The target is a bacterial glutaredoxin: MQDEVRSRIDELIKNNRVMVFMKGNKVFPSCGFSAQVVQILKHHGAEFETFNVLSDPDVRAGIKEYSDWPTIPQVYVDGEFVGGCDIVTDMHNSGELQKVLVVES

The starting nanobody, numbered sequentially along its chain rather than by an antibody scheme, is: QLQLVESGGGLVQAGGSLRLSCTASGSTFLMGWFRQGPGKEREFVAVIDSSGGAMYYVDSVKGRFTISRDNAKNTLYLQMNSLKSEDTAVYYCAATRPNSDDDVYWGKGTRVTVSS

This is the structural model for those sequences.
Amino acid sequence: MQDEVRSRIDELIKNNRVMVFMKGNKVFPSCGFSAQVVQILKHHGAEFETFNVLSDPDVRAGIKEYSDWPTIPQVYVDGEFVGGCDIVTDMHNSGELQKVLVVES
Amino acid sequence: QLQLVESGGGLVQAGGSLRLSCTASGSTFLMGWFRQGPGKEREFVAVIDSSGGAMYYVDSVKGRFTISRDNAKNTLYLQMNSLKSEDTAVYYCAATRPNSDDDVYWGKGTRVTVSS
């Protein structure tokens, strides 16, 4: 992964408390897995930002290397990789996702 | 392989109403409407989630258009009221499959012409 791709991914993750790398956009995701993650986050009332990996093949490949996770979508909270669609769904169903999304100050 | 078939397009006078339908050949997760006016890029119109509980509209149609779905019939609807000439477009149904990495599926479109 080139240094400028890593820096861009770092910046997106650091500048957005909840950051989602996905297919498509927040309004209309481009696959069922990405759509499910977005729906779950909206259900929790979370403020989150999205990056459409279909618009940038270097970020699409780089984010998989960055997390050592082979699939899209990918969710980051407070700079830490949380998981993809299956993990986020499991956390939602168990109630653990709410604990991760809660803002404490 | 998901197939989407739109219907209900036609010619209507400004201020009139029209109802579009889109029938899917199988289960869908997210469903929505896009449109492409003459000489324009395809633009988002409205989206509805799998439960039918969460809906979102482009600002230009908010309050005039209503998206809905009937999951028992695998059918998506768009009720278009107070139509304006700028609503003239080919309207496309879009859907995702549940639990799938497949790209969005598209219908072939239905034409809506709003005359003054």

All structures and outcomes here are computed predictions, and none has been tested by experiment.

## Round 1: Val47 and Tyr56

The variant with Val47 to Ile and Tyr56 to Phe is predicted to perform far worse than the starting design. In that design, binder Val47 rests against target Phe28, and binder Tyr56 against target Val27. One replacement adds a carbon and the other removes a hydroxyl, yet the variant has no reliable placement on the target. The fit around this target loop may be exacting, though either change could be responsible.

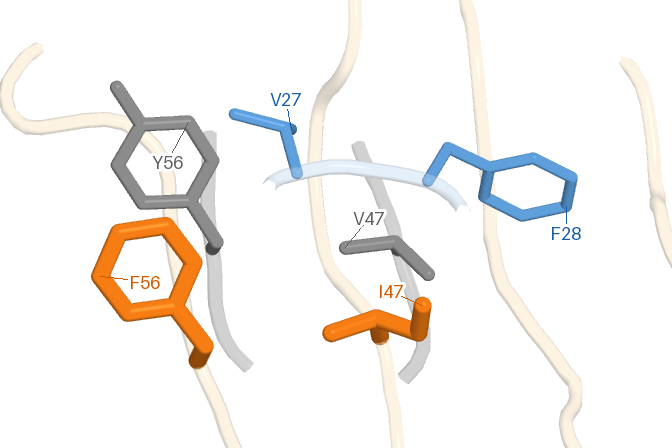
Val47 to Ile and Tyr56 to Phe beside target Val27 and Phe28, with old side chains gray, new ones orange and target residues blue. Here and below, any dashes link polar atoms that lie close in one sampled model; the text goes by what most predictions agree on, which may be fewer bonds.

## Round 2: Asp49 and Val104

Relative to the start, Asp49 to Ser with Val104 to Phe makes a much poorer predicted binder. Asp49 originally lies against target Gln39, while Val104 touches target Phe28 and Ser30 and makes a backbone-to-backbone hydrogen bond with the latter. No convincing complex emerges for the variant. A bulky ring at 104 could hold the two backbones apart.

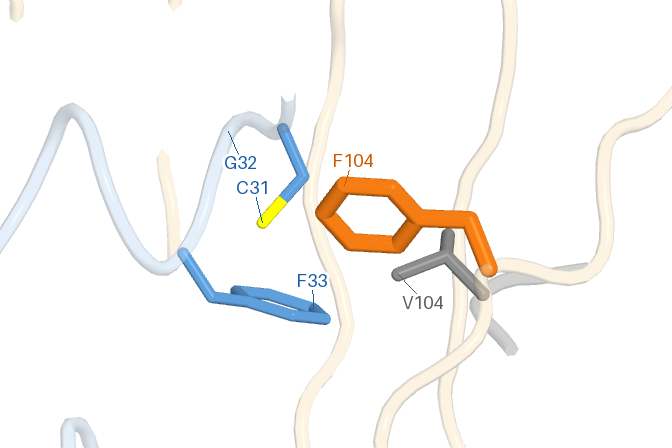
Val104 to Phe near target Cys31, Gly32 and Phe33, with the old binder laid onto the new pose.

## Round 3: Phe29 and Ser50

Predicted affinity rises with Phe29 to Tyr and Ser50 to Glu, and this variant becomes the current lead. Tyrosine covers the same helical patch as phenylalanine, target Ala35, Gln36 and Gln39, and Glu50 only grazes Gln39, as serine did. Nearby, Gln39 trades its packing against binder Asp49 for contact with binder Leu30. These small shifts do not clearly explain the gain.

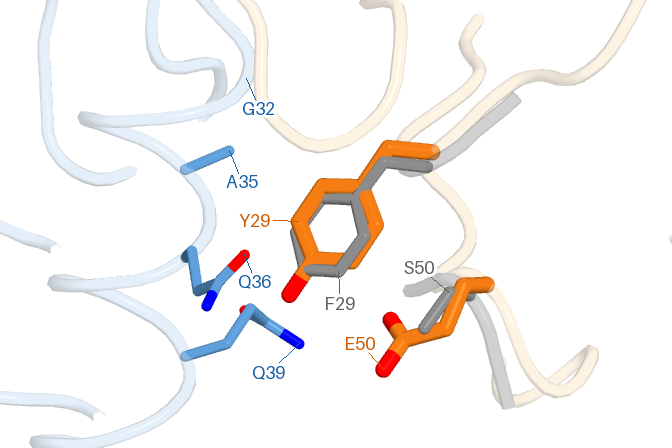
Phe29 to Tyr and Ser50 to Glu with target Gly32, Ala35, Gln36 and Gln39.

## Round 4: Leu30 and Glu50

The binder with Leu30 to Val and Glu50 to Asp is predicted to fall far short of the current lead. Leu30 reaches target Pro29, Ala35 and Gln39, whereas the shorter valine touches Phe28 and Ala35. Asp50 gains a hydrogen bond to target Gln39, which glutamate hardly contacted. That bond does not rescue the pair, perhaps because leucine's reach from loop to helix is worth more.

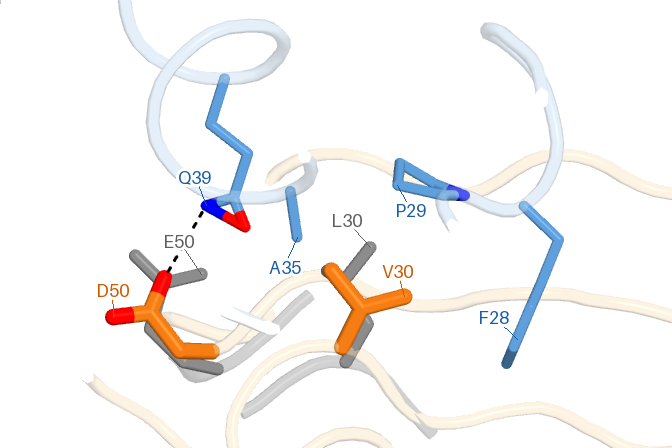
Leu30 to Val and Glu50 to Asp among target Phe28, Pro29, Ala35 and Gln39.

## Round 5: Tyr29 and Gly32

With Tyr29 to Asn and Gly32 to Val in place, the binder is computed to trail the current lead badly, and its position on the target becomes uncertain. Asparagine lacks the broad ring that Tyr29 lays on the target helix. The binder's Gly32 lies just within reach of target Phe28, where an added side chain might cause crowding.

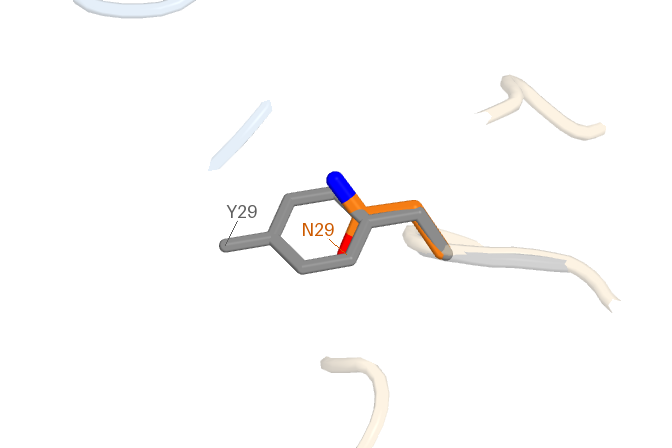
Tyr29 to Asn, with the old binder laid onto the new pose and no target residue close enough to draw.

## Round 6: Leu30 and Val104

Against the target, the variant with Leu30 to Asp and Val104 to Met is expected to perform far worse than the current lead. No dependable bound arrangement is found. Aspartate would bring a charge to the spot where leucine meets target Pro29 and Ala35, and shedding water there is costly. Methionine may also be too long for valine's place beside target Phe28 and Ser30.

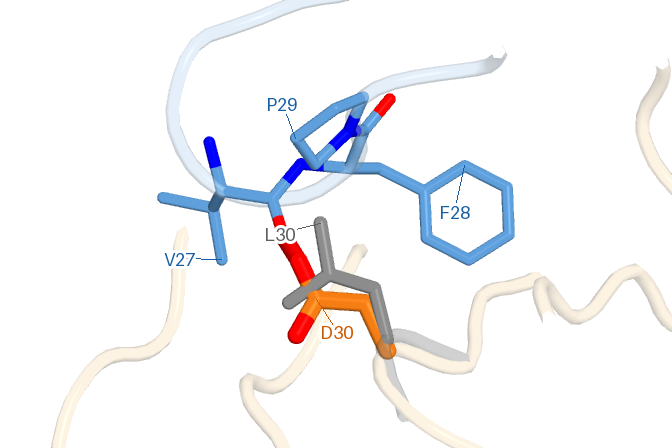
Leu30 to Asp near target Val27, Phe28 and Pro29, with the old binder superimposed on the new pose.

## Round 7: Tyr29 and Val104

Relative to the current lead, Tyr29 to Val with Val104 to Leu gives a far poorer modelled binder, whose contacts cannot be assigned with confidence. Both new side chains are hydrophobic, so greasiness alone seems insufficient. Valine offers the target helix less surface than a ring does, while leucine needs more room than valine beside target Ser30.

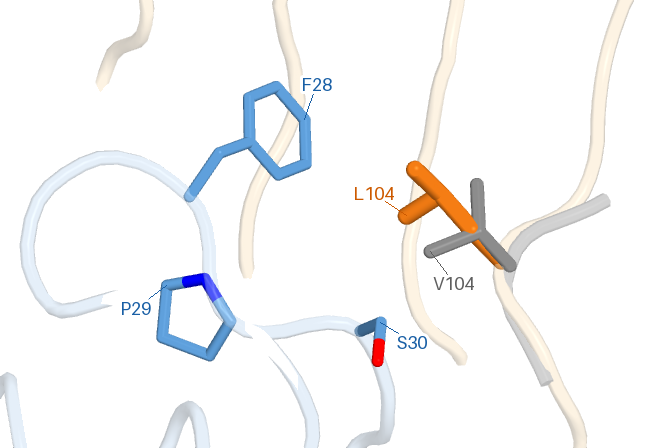
Val104 to Leu beside target Phe28, Pro29 and Ser30.

## Round 8: Met31 and Asp102

Predicted affinity drops sharply with Met31 to Ile and Asp102 to Leu. In the current lead, Met31 only brushes target Phe28, and Asp102 skirts target Ser30, Cys31 and Gly32. Such light contacts do not explain why the variant lacks a credible binding mode. These residues may instead help to shape the binder's own loops.

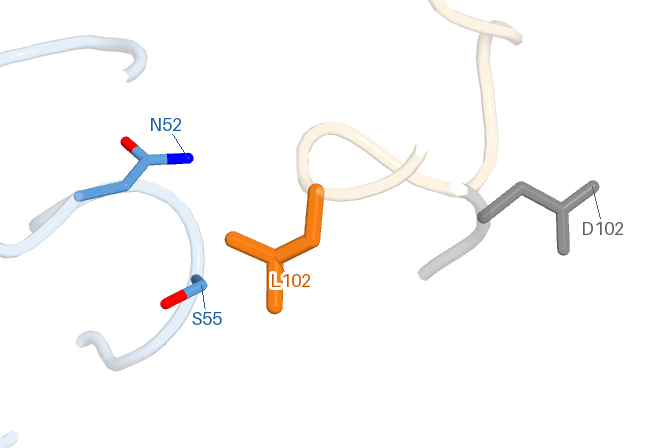
Asp102 to Leu near target Asn52 and Ser55, with the old binder laid onto the new pose.

## Round 9: Tyr29 and Val104

The binder with Tyr29 to Leu and Val104 to Glu is predicted to underperform the current lead by a wide margin, with no trustworthy placement. Leucine cannot reproduce a flat aromatic face against target Ala35, Gln36 and Gln39. Glutamate adds both length and charge beside target Phe28 and Ser30, which plausibly disturbs the backbone pairing there.

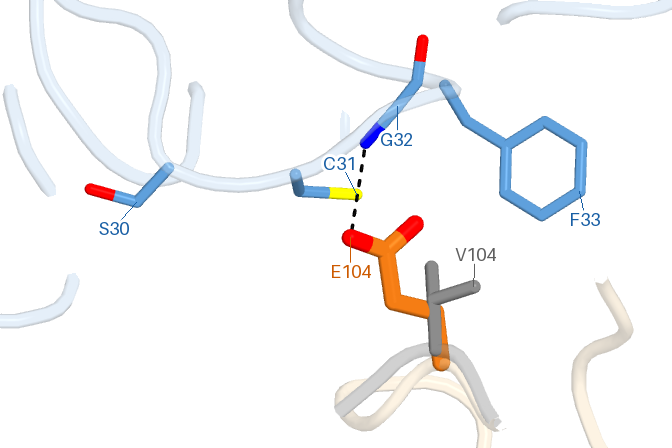
Val104 to Glu near target Ser30, Cys31, Gly32 and Phe33, with the old binder overlaid on the new pose.

## Round 10: Met31 and Asn99

With Met31 to Ile and Asn99 to Ile in place, the binder underperforms the current lead in the prediction. Ile31 stays at the fringe of target Phe28. Ile99 packs against target Phe33, where asparagine only skimmed Phe33 and Gln36, so an added hydrophobic contact need not bring a net gain. Because Ile31 is compatible with a defined complex here, Asp102 to Leu is the likelier cause of the larger loss in round 8.

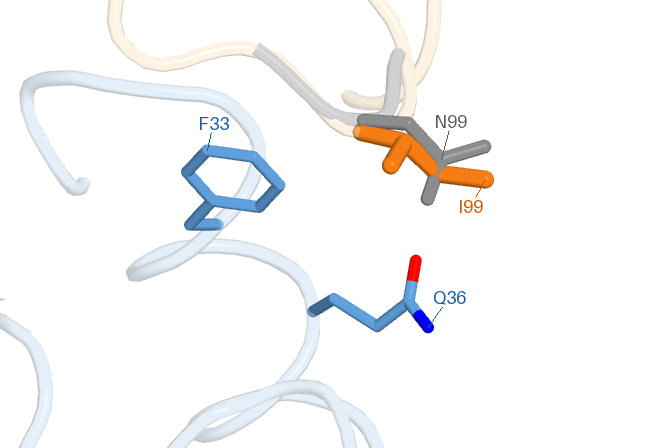
Asn99 to Ile beside target Phe33 and Gln36.

## Round 11: Ser100 and Asp103

The variant with Ser100 to Asp and Asp103 to Ile is computed to perform far worse than the current lead. The backbone of Ser100 hydrogen-bonds to those of target Gly32 and Phe33, at the start of a helix, while Asp103 sits loosely by target Ser30. The variant cannot be placed reliably. Backbone bonds depend on loop shape, which either replacement could alter.

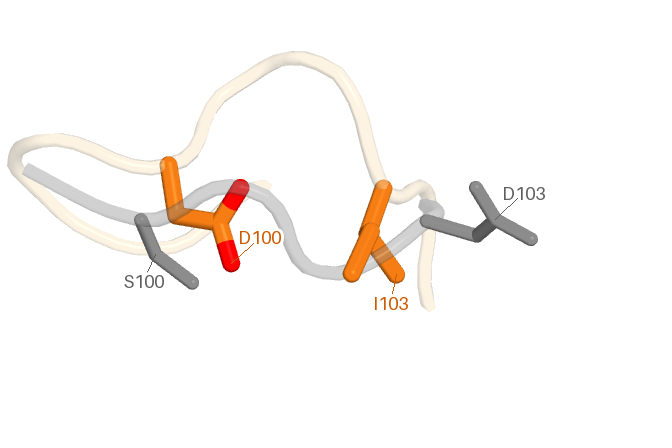
Ser100 to Asp and Asp103 to Ile, with the old binder laid onto the new pose and no target residue near enough to show.

## Round 12: Tyr29 and Asn99

Compared with the current lead, Tyr29 to His with Asn99 to Tyr makes a much weaker predicted binder of uncertain orientation. Histidine keeps a ring at 29, but a smaller, more polar one that may cover target Ala35 and the neighbouring glutamines less well. Tyrosine at 99 adds considerable bulk where asparagine had only glancing contact with target Phe33 and Gln36.

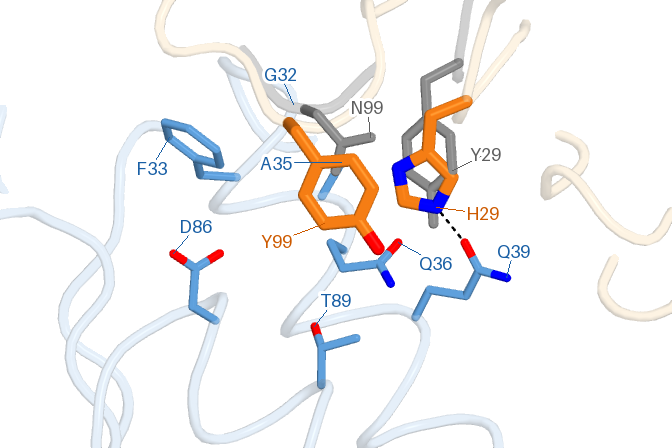
Tyr29 to His and Asn99 to Tyr with target Gly32, Phe33, Ala35, Gln36, Gln39, Asp86 and Thr89.

## Round 13: Arg97 and Val104

Computed affinity falls steeply with Arg97 to Tyr and Val104 to Tyr, and the complex is left poorly defined. Arg97 has only marginal contact with target Gly32, whereas Val104 holds the backbone bond to target Ser30. Every larger residue tried at 104 has accompanied a heavy loss, which suggests a size limit, although each came with a second replacement.

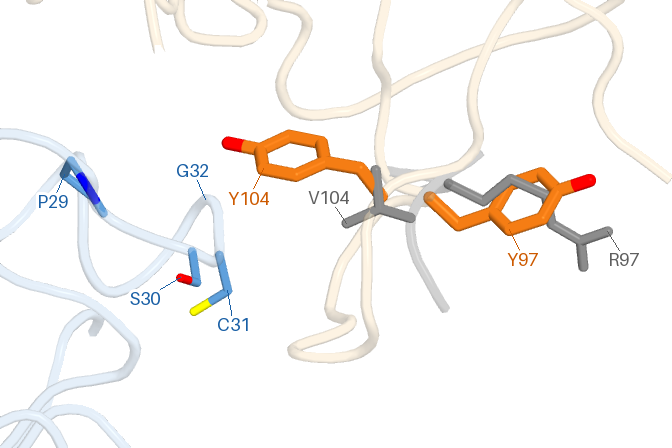
Arg97 to Tyr and Val104 to Tyr near target Pro29, Ser30, Cys31 and Gly32, with the old binder superimposed on the new pose.

## Round 14: Tyr29 and Thr96

The binder with Tyr29 to Phe and Thr96 to Val is predicted to outbind the current lead, and both replacements are carried forward. Phe29 keeps target Ala35, Gln36 and Gln39, so the hydroxyl appears dispensable, though binder Leu30 loses its contact with Gln39. Thr96 touched only target Cys31, while Val96 spans Ser30, Cys31 and Gly32. Exchanging a hydroxyl for a methyl preserves the branched shape and may give a snugger nonpolar fit, but its contribution is not isolated.

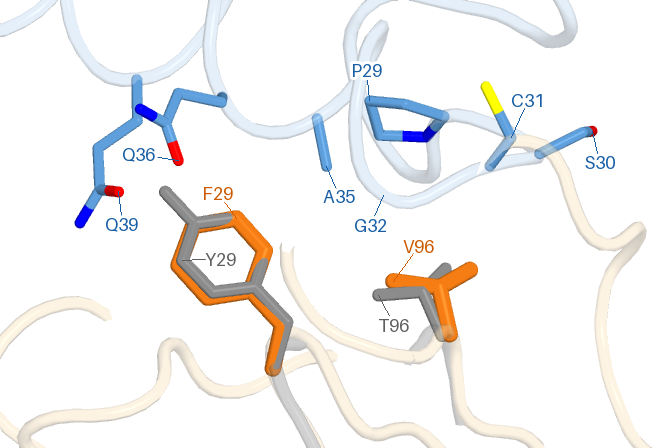
Tyr29 to Phe and Thr96 to Val with target Pro29, Ser30, Cys31, Gly32, Ala35, Gln36 and Gln39.

## Round 15: Arg97 and Val104

With Arg97 to Leu and Val104 to Thr in place, the binder is expected to outperform the current lead, and it takes over that role. Leu97, like arginine, scarcely meets target Gly32. Thr104, close to valine in size, gives up the packing on target Phe28 and Ser30 but keeps the backbone bond to Ser30.

Elsewhere, target Lys23 gains a backbone hydrogen bond with binder Asp101 and a salt bridge with binder Asp103. Removing arginine's positive charge may free this acidic loop to engage the lysine, although threonine could also contribute.

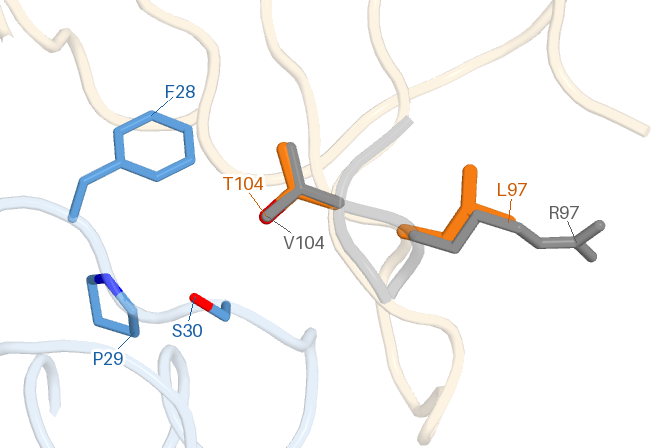
Arg97 to Leu and Val104 to Thr with target Phe28, Pro29 and Ser30.

## Round 16: Asp49 and Ser100

The variant with Asp49 to Ala and Ser100 to Met is predicted to perform far worse than the current lead, and no clear binding geometry results. Asp49 is by now only lightly in touch with target Gln39, while Ser100 still bonds to the backbone of target Gly32 and Phe33. A long methionine may hinder that close approach, though an effect of losing Asp49 cannot be excluded.

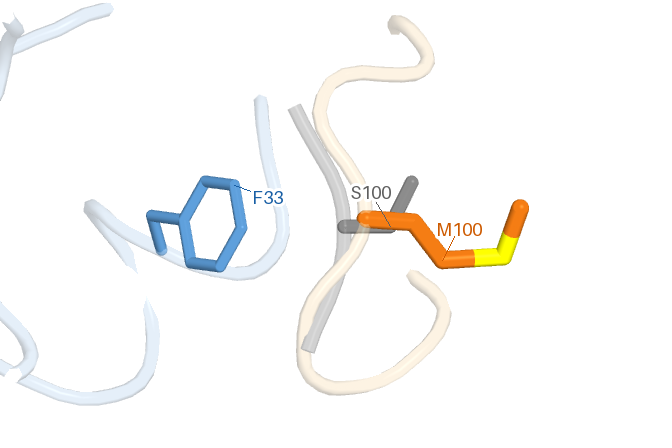
Ser100 to Met beside target Phe33.

## Round 17: Val96 and Asp102

Relative to the current lead, Val96 to His with Asp102 to Ile yields a far poorer modelled binder that cannot be confidently positioned. Histidine is probably too large for valine's seat against target Ser30, Cys31 and Gly32. Asp102 merely borders the same residues, but as in round 8, a hydrophobic replacement there accompanies a severe loss.

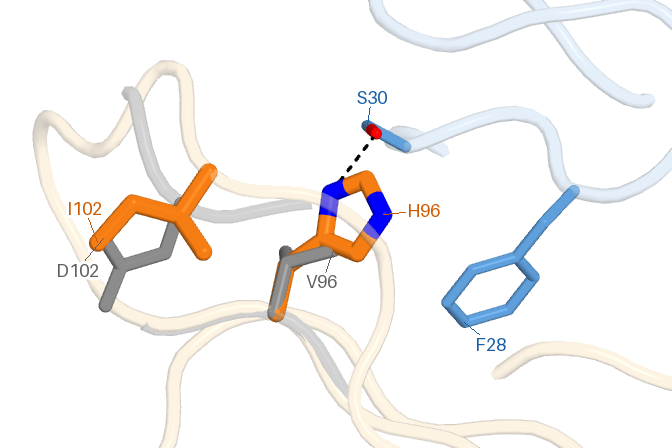
Val96 to His and Asp102 to Ile near target Phe28 and Ser30, with the old binder overlaid on the new pose.

## Round 18: Val96 and Ser100

Predicted affinity falls far below that of the current lead with Val96 to Ser and Ser100 to Val, and the bound arrangement is again uncertain. Serine at 96 offers less surface to target Ser30, Cys31 and Gly32. A branched valine at 100 may strain the backbone that bonds to target Gly32 and Phe33.

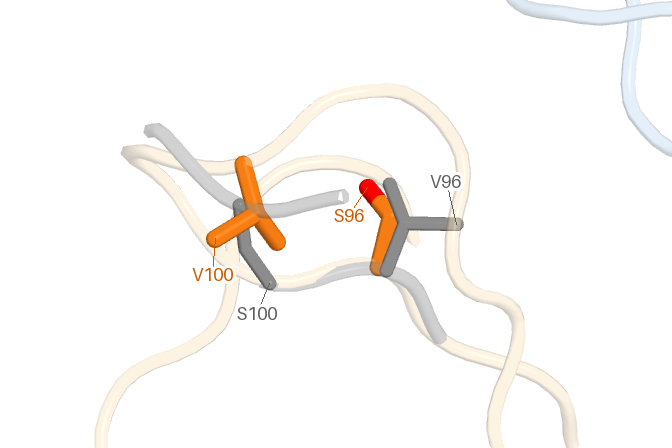
Val96 to Ser and Ser100 to Val, with the old binder laid onto the new pose and no target residue within drawing range.

## What the target favors

The best design of the series comes from round 15 and is predicted to bind far better than the start. It carries Ser50 to Glu, Thr96 to Val, Arg97 to Leu and Val104 to Thr, with position 29 back at phenylalanine, and its interface is modelled with confidence.

Its sequence is: QLQLVESGGGLVQAGGSLRLSCTASGSTFLMGWFRQGPGKEREFVAVIDESGGAMYYVDSVKGRFTISRDNAKNTLYLQMNSLKSEDTAVYYCAAVLPNSDDDTYWGKGTRVTVSS

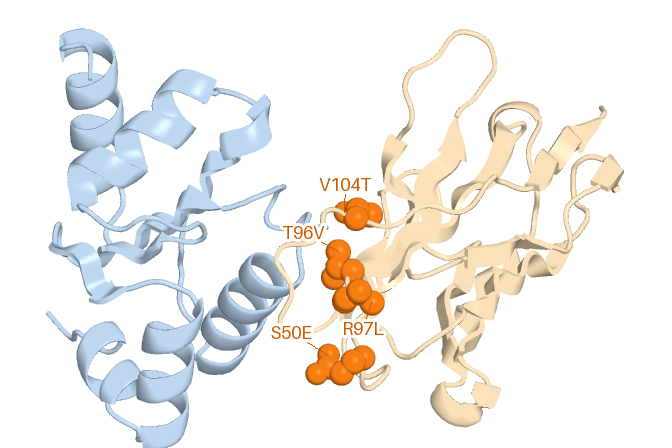
The whole final complex, with the target pale blue, the binder pale orange and side chains that differ from the start as orange spheres.

Since replacements always came in pairs, preferences at single positions remain inferences. The predictions favor phenylalanine or tyrosine at binder position 29, lying across target Ala35, Gln36 and Gln39, and leucine at 30, bridging that helix and the preceding loop. Binder Phe34, Val47 and Ala94 give target Phe28 a nonpolar surround, and binder Phe44 covers target Val27.

Along target Ser30 to Phe33, they favor compact binder side chains that let the backbones meet: valine at 96, serine at 100, and threonine or valine at 104. Binder Asp101 and Asp103 supply negative charge for target Lys23, with a neutral leucine nearby at 97.

The predictions weigh against larger residues at 96, 100 or 104, giving up the six-membered ring at 29, shortening or charging Leu30, and making Asp102 hydrophobic. Even conservative changes facing target Val27 and Phe28 call for caution.